Designing a nanobody against a peptide ABC transporter ATP-binding protein

How do you cover a protein surface that is oily in some places and charged in others? Hydrophobic groups gain from being hidden from water, but polar neighbours buried along with them need new partners. That is the problem at our site on the peptide ABC transporter ATP-binding protein from Bdellovibrionota. Every structure and binding effect here is a computational prediction, with no experimental measurement behind it.

The target sequence is: MISIKQLNKSYKVGEITTTIIKELDLNVDQGEFMAIVGPSGSGKSTLLNLIGCLDRPDQGQILIDGTDVTKLTNKESSRFRAEHLGFIFQDFNLIESFTVFENIEFPLSTILKQKNTRAKVESILDAIGMSEQIDKYPDQLSGGQKQRVAVARALVVEPQIILADEPTANLDSLSAQKVLELMKMMQKKFKTTFIFSTHDEKIMRVAERIVTLQDGAIVKDTKEMK

Our starting nanobody is: QVQLVESGGGLVQPGGSLRLSCAASGSISRINVMGWYRQAPGKQRELVAHISSGGSTRYADSVKGRFTISRDNAKNTVYLQMNSLKPEDTAVYYCNEQQIYLDEYGFLKPEAEDSWGQGTQVTVSS

The predicted pose of the binder on its target:
């Protein structure tokens, strides 16, 4: 599914170059439920952004289903993200003036130009247990409900990969547990590859694979049968 | 740029009705939210109602059941039917438009700055 070879990323501020990702190799199979963990500054968000085509590496290669995403033009990269990748953000990134339905539906109908979108949106809302909130606005939702909407928005386009950067950081512990259970249930239902970052070891118990980053390198990579 | 022109304000007695119109012109996005805000003397501007290009509506609690927002997408015009008017509804009413765009990564975002009309006075006086 994902093949990362000799990945390097540095940032230059003034005269100082700081290496964030150092010759990283990683393979991710289809349908994995993988957590990337490590301390602040270890490169977790940078790695997710590189896989997500939100940034470009300095060296190395990223293949997603045989496509070298490091060689895409900006236009091709934007299309690839829209068709193949789903994103879940720490801050939800819902449009406050849109209903739940509109937040989930517009990427599908407007960006991908798909038809019959209402049935698809209603089906995913049923799967996440939010059919009754279809006409509500984000300010009428709990943080956990907002993140459930963000999960549905990410899934409705049927991506191959979902990338979640600290998806529970703004949630209380009960809501965080429920959102993680939802993501795991959706991963099993749709066979979607989930890669998420977290620093909370309690949350890591639902992950099937834990990749530990330190100083831009993988220092531990454990896979457990679930 | 989007220009917004309001009409239909005026003086009415309590219990009366008014219909506000706002015509939008210029570079209008197919995806937007249009609506009405109001500002009474000494108070902050507050939402009255808005309607998305897809037809979803929202109302302030103080006007539910009395006001109805609608839009004509072909004319790029939004309407506010105000019934059962009360002295508390006295304010300058502003038309508002928020455009929704795709950012450089392909995510939908509201434009940072909304477009505003010049405002129309509504006065409800016994």

Numbering runs sequentially along each chain, without an antibody scheme, and edits always refer to the binder. At the start, the binder's CDR1 loop touches target T110, S97 and F98. CDR2 meets target E102, Y137 and D139, largely through polar contacts. CDR3 reaches target R81 and a hydrophobic surface that includes L54, F87, F89, F106 and I111.

Design 1. With S52E in CDR2 and Y105F in CDR3, the nanobody is probably a far weaker binder than the start. Binder S52 begins hydrogen bonded to target E102, while binder Y105 lies against target L54 and R81 and bonds to R81 through its backbone. The edited complex has no reliable placement, so we cannot read new contacts. A glutamate facing another glutamate suggests repulsion, although the edits are not tested apart. We keep the start.

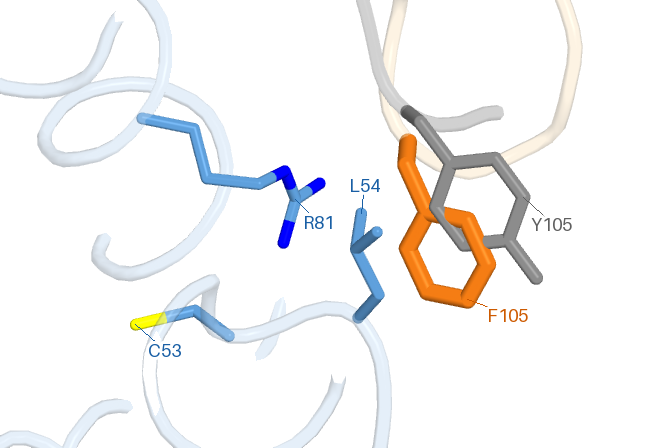
Y105F beside target C53, L54 and R81, with the old side chain gray, the new one orange and target residues blue. Throughout, dashed lines are the polar contacts of just the one model drawn; the text goes by what most predictions agree on, which may be fewer bonds.

Design 2. Consider F107S and L108F, both in CDR3, which are predicted to worsen binding sharply. Binder F107 covers target L54, F87 and F89, whereas serine only grazes F89. The new ring at binder 108 keeps target F106 and adds T110, but binder I31 loses T110. Leaving a hydrophobic patch to a small polar residue is a plausible cost, and we discard the pair.

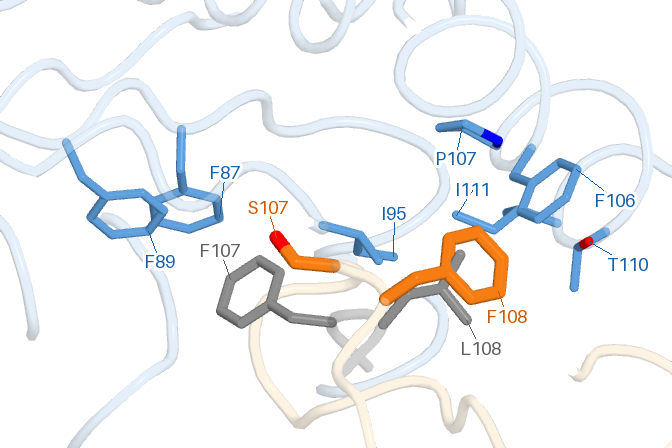
L108F and F107S with target F87, F89, I95, F106, P107, T110 and I111.

Design 3. Next come S56T in CDR2 and G106L in CDR3, and predicted binding deteriorates greatly. Threonine preserves the serine's hydrogen bond to target E102. Binder G106 brushes target S78, R81 and I111, but leucine finds no stable partner, and neighbouring Y105 loses its backbone bond to target R81. Perhaps the loop needs glycine's flexibility, though either edit could contribute. The start stands.

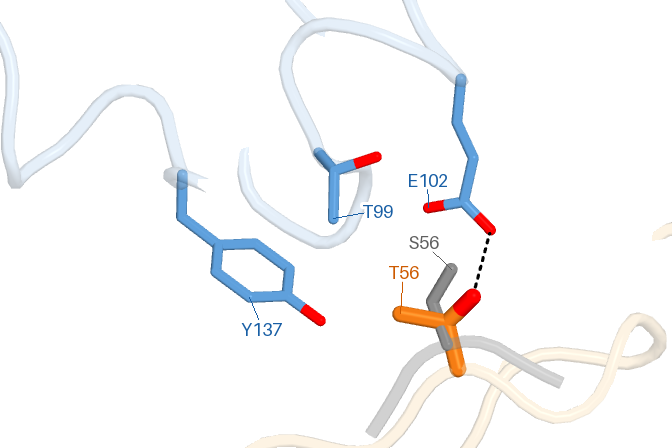
S56T with target T99, E102 and Y137.

Design 4. S52Y with Y105W appears highly detrimental to binding in the model. Tryptophan retains the contacts of binder Y105. Tyrosine at binder 52 leans on target F98 and E102 but gives up the hydrogen bond. Some packing is gained elsewhere, while binder I31 and V33 lose target T110 and F98, respectively. A ring may be too bulky where serine supplies a short-reach hydroxyl. Neither edit is kept.

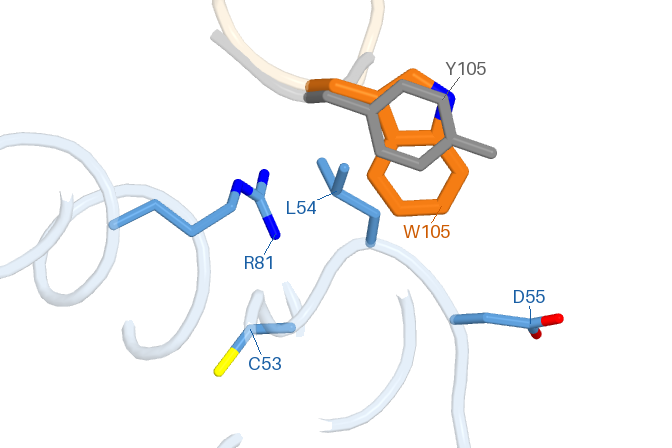
Y105W with target C53, L54, D55 and R81.

Design 5. Given I100K and F107P in CDR3, predicted binding drops steeply. Binder I100 normally rests on target F98, and binder F107 on the L54, F87 and F89 patch. The edited binder cannot be placed with confidence. Lysine brings charge to a hydrophobic contact and proline restricts the backbone, so either could be responsible. We stay with the start.

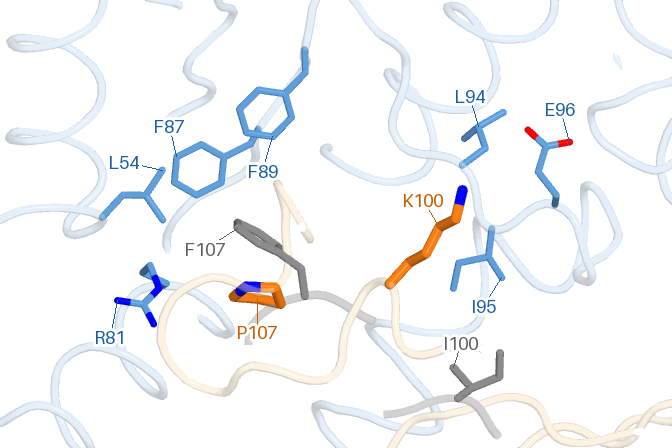
F107P and I100K with target L54, R81, F87, F89, L94, I95 and E96.

Design 6. The variant with L102H and F107S in CDR3 is probably a weaker binder than the best design so far, which is still the start. Histidine touches target I111 just as leucine does. Serine at 107 holds no lasting contact, and binder Y105 lets go of target R81. Both designs containing F107S lose ground, which suggests that this position wants a hydrophobic side chain. We leave this pair behind.

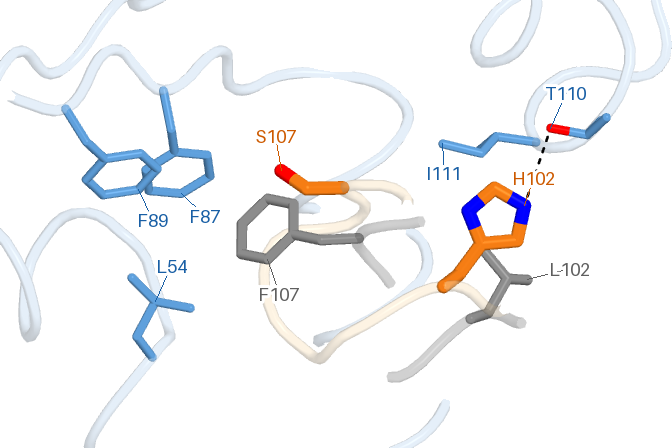
L102H and F107S with target L54, F87, F89, T110 and I111.

Design 7. Consider Y105V and F107L, which together are predicted to improve binding. Valine gives up the tyrosine's contacts with target R81 and takes over target L54, F87 and F89, the patch previously covered by binder F107. Leucine at 107 keeps target F89 and reaches N93 and R153. Binder I31 and S52 also gain target F98, and binder H50 gains target S97. The smaller hydrophobic side chains seem to let the loop settle differently, with the credit belonging to the pair. This becomes the best design so far, and we build on it.

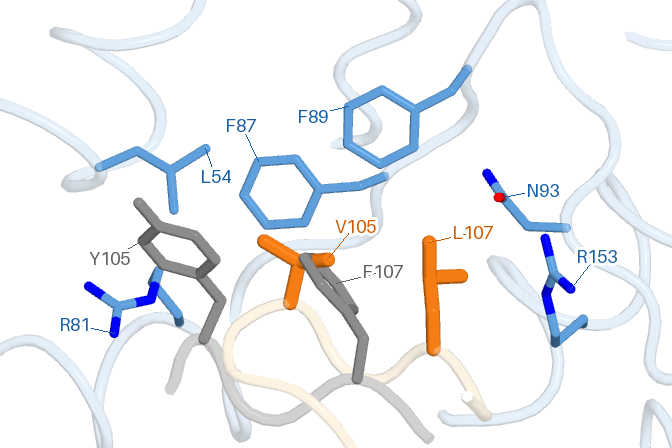
F107L and Y105V with target L54, R81, F87, F89, N93 and R153.

Design 8. Now we try S52F in CDR2 and G106I in CDR3, and computed binding deteriorates severely. Phenylalanine touches target F98 and E102 but cannot make serine's hydrogen bond. Isoleucine reaches target L54, where glycine only skims P107 and I111. The binder shifts, its I31 leaving target F98 and F106 and its V105 leaving target F87. Added bulk at these small positions may displace existing contacts. We keep design 7.

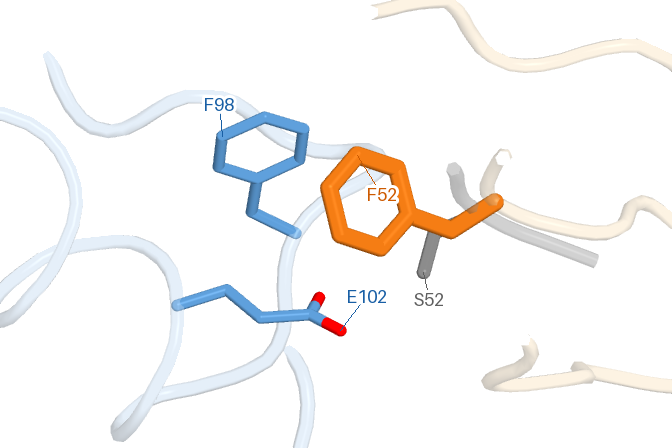
S52F with target F98 and E102.

Design 9. S53Y in CDR2 with E104Q in CDR3 appears very harmful to predicted binding. Binder S53 lightly touches target F106, and tyrosine finds no consistent partner. Glutamine keeps the backbone hydrogen bond from binder 104 to target R81 but, being neutral, loses the salt bridge. Binder I31 and S52 also come off target F98. The missing charge is a reasonable suspect, though it is not isolated. Design 7 stands.

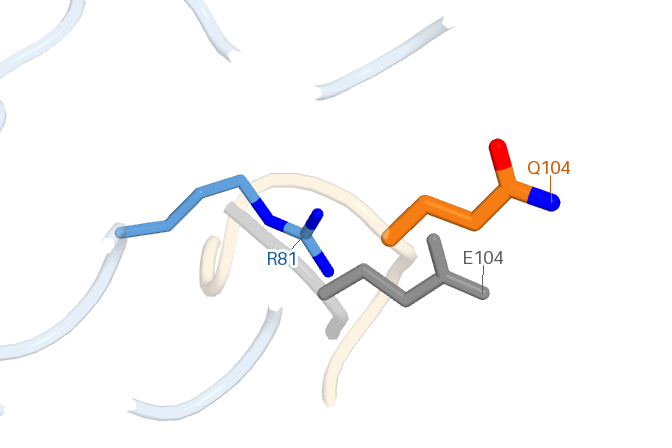
E104Q with target R81.

Design 10. With L102I and L107R in CDR3, modelled binding falls a long way. Isoleucine at 102 keeps target I111 but trades P107 and T110 for F106. Arginine at 107 retains target F89 and N93 and loses R153, while binder K109 loses its hydrogen bond to target N93. A positive charge probably sits poorly between an aromatic ring and another arginine. Both edits are dropped.

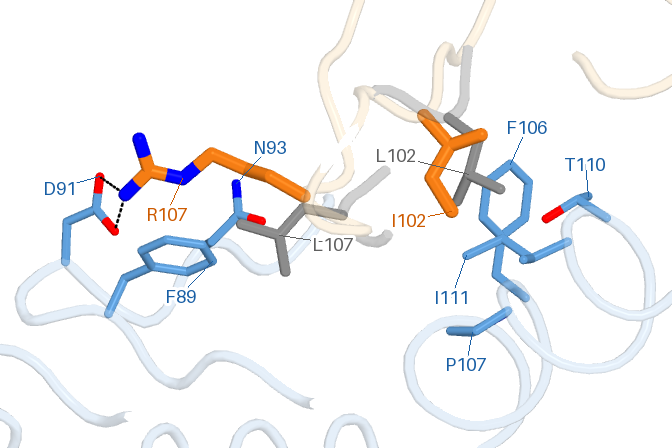
L107R and L102I with target F89, D91, N93, F106, P107, T110 and I111.

Design 11. Against the best design so far, the variant with L102Y and V105S in CDR3 is probably about as good a binder. Tyrosine keeps the leucine's contacts with target P107, T110 and I111 and adds F106. Serine leaves valine's hydrophobic patch and bonds through its backbone to target S78 and R81. The binder moves, with its I100 and P110 gaining target F106 while its I31 and S52 lose target F98. Gains and losses may simply balance, so we retain design 7.

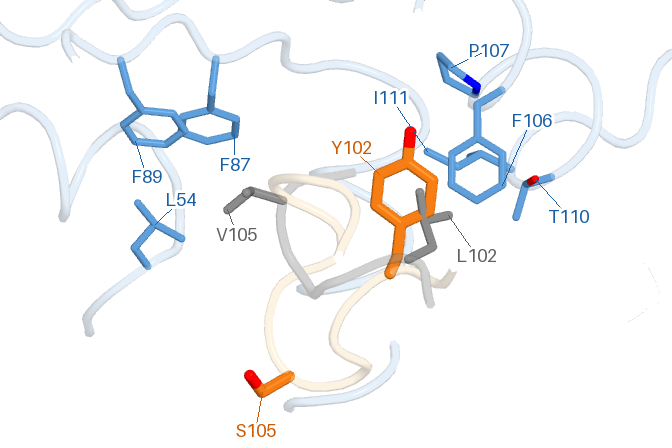
L102Y and V105S with target L54, F87, F89, F106, P107, T110 and I111.

Design 12. Consider S53Y in CDR2 and E104Y in CDR3, which are expected to worsen binding. The binder shifts, and this time its Y53 meets target F98 and hydrogen bonds to target E105. Tyrosine at 104 makes backbone bonds to target S78 and R81 but no salt bridge, and binder V105 slips off target L54 and F87. The new contacts apparently fail to repay these losses. Since both designs that neutralize E104 also carry S53Y, we cannot divide the blame. Neither edit goes forward.

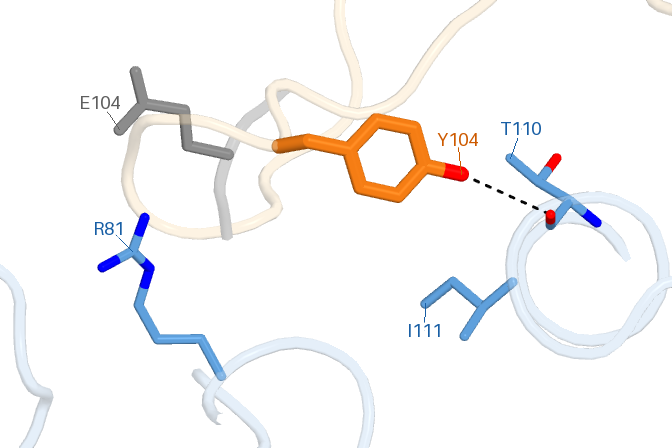
E104Y with target R81, T110 and I111.

Design 13. We turn to Q98L and L107F in CDR3, and predicted binding deteriorates heavily. Leucine at 98 loses glutamine's hydrogen bond to target S97 and hardly reaches that residue. In a shifted complex, the restored phenylalanine at 107 lies on target P107 and I111 instead of F89, N93 and R153. Binder V105 loses target F87 and F89. The ring's fit may therefore depend on its neighbour at 105, although Q98L could also drive the movement. We keep design 7.

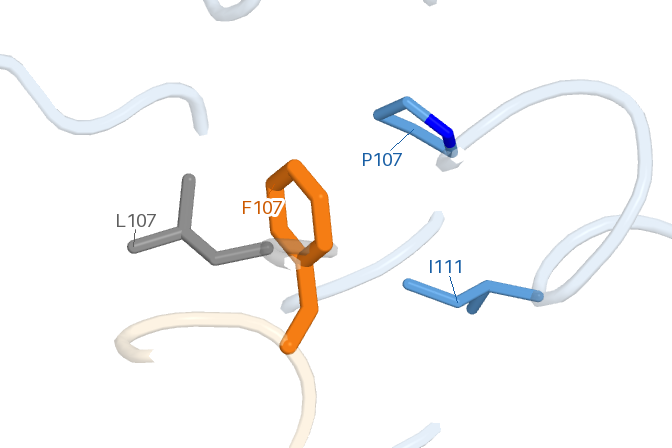
L107F with target P107 and I111, the old binder laid onto the new pose.

Design 14. L107I with K109R, both in CDR3, appears beneficial to binding in the model. Isoleucine keeps target F89 and N93 but no longer touches R153, and arginine preserves lysine's hydrogen bond to N93. Binder Q98 loses its bond to target S97, so that bond seems dispensable. These contacts do not explain the gain, and neither edit is tested alone. We carry both forward.

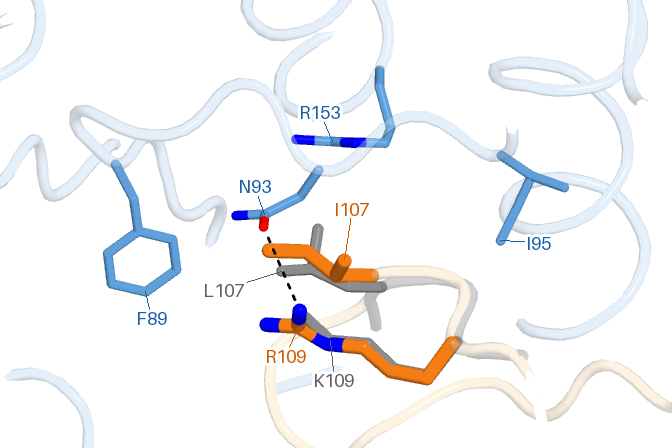
L107I and K109R with target F89, N93, I95 and R153.

Design 14 is the best overall. It differs from the start by Y105V, F107I and K109R, with better predicted binding and a confidently modelled interface.

Its sequence is: QVQLVESGGGLVQPGGSLRLSCAASGSISRINVMGWYRQAPGKQRELVAHISSGGSTRYADSVKGRFTISRDNAKNTVYLQMNSLKPEDTAVYYCNEQQIYLDEVGILRPEAEDSWGQGTQVTVSS

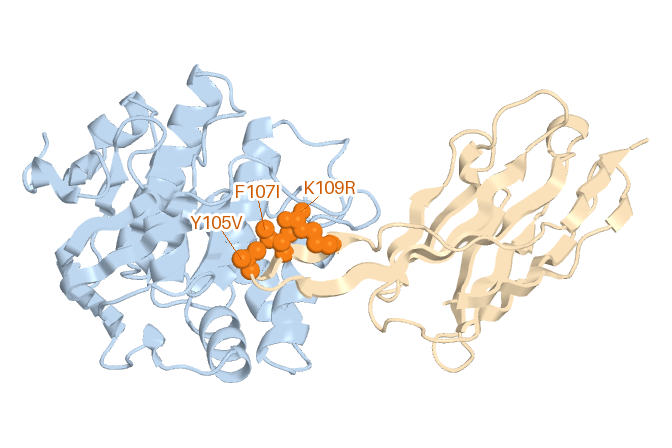
The final complex, with the target pale blue, the binder pale orange and side chains that differ from the start shown as orange spheres.

So what does this target want? The predictions favor compact hydrophobic side chains in CDR3, with valine at binder 105 on target L54, F87 and F89, and isoleucine or leucine at 107 beside target F89 and N93. Binder I31, V33, I100, L102 and L108 cover the adjoining surface, including target F98, F106 and I111. There is some latitude, since tyrosine at 102 paired with serine at 105 comes out about level.

Around that core, the predictions favor matched polar partners: small hydroxyl side chains at binder 52 and 56 for target E102, glutamate at 104 for target R81, arginine at 58 for target D139, and arginine or lysine at 109 for target N93. Binder H50 and T57 help hold target Y137. They disfavor acid or rings at binder 52, bulk at G106, serine, proline or arginine at 107, and replacing S53 and E104 together. All the evidence comes from paired edits, so each single-position preference remains an inference.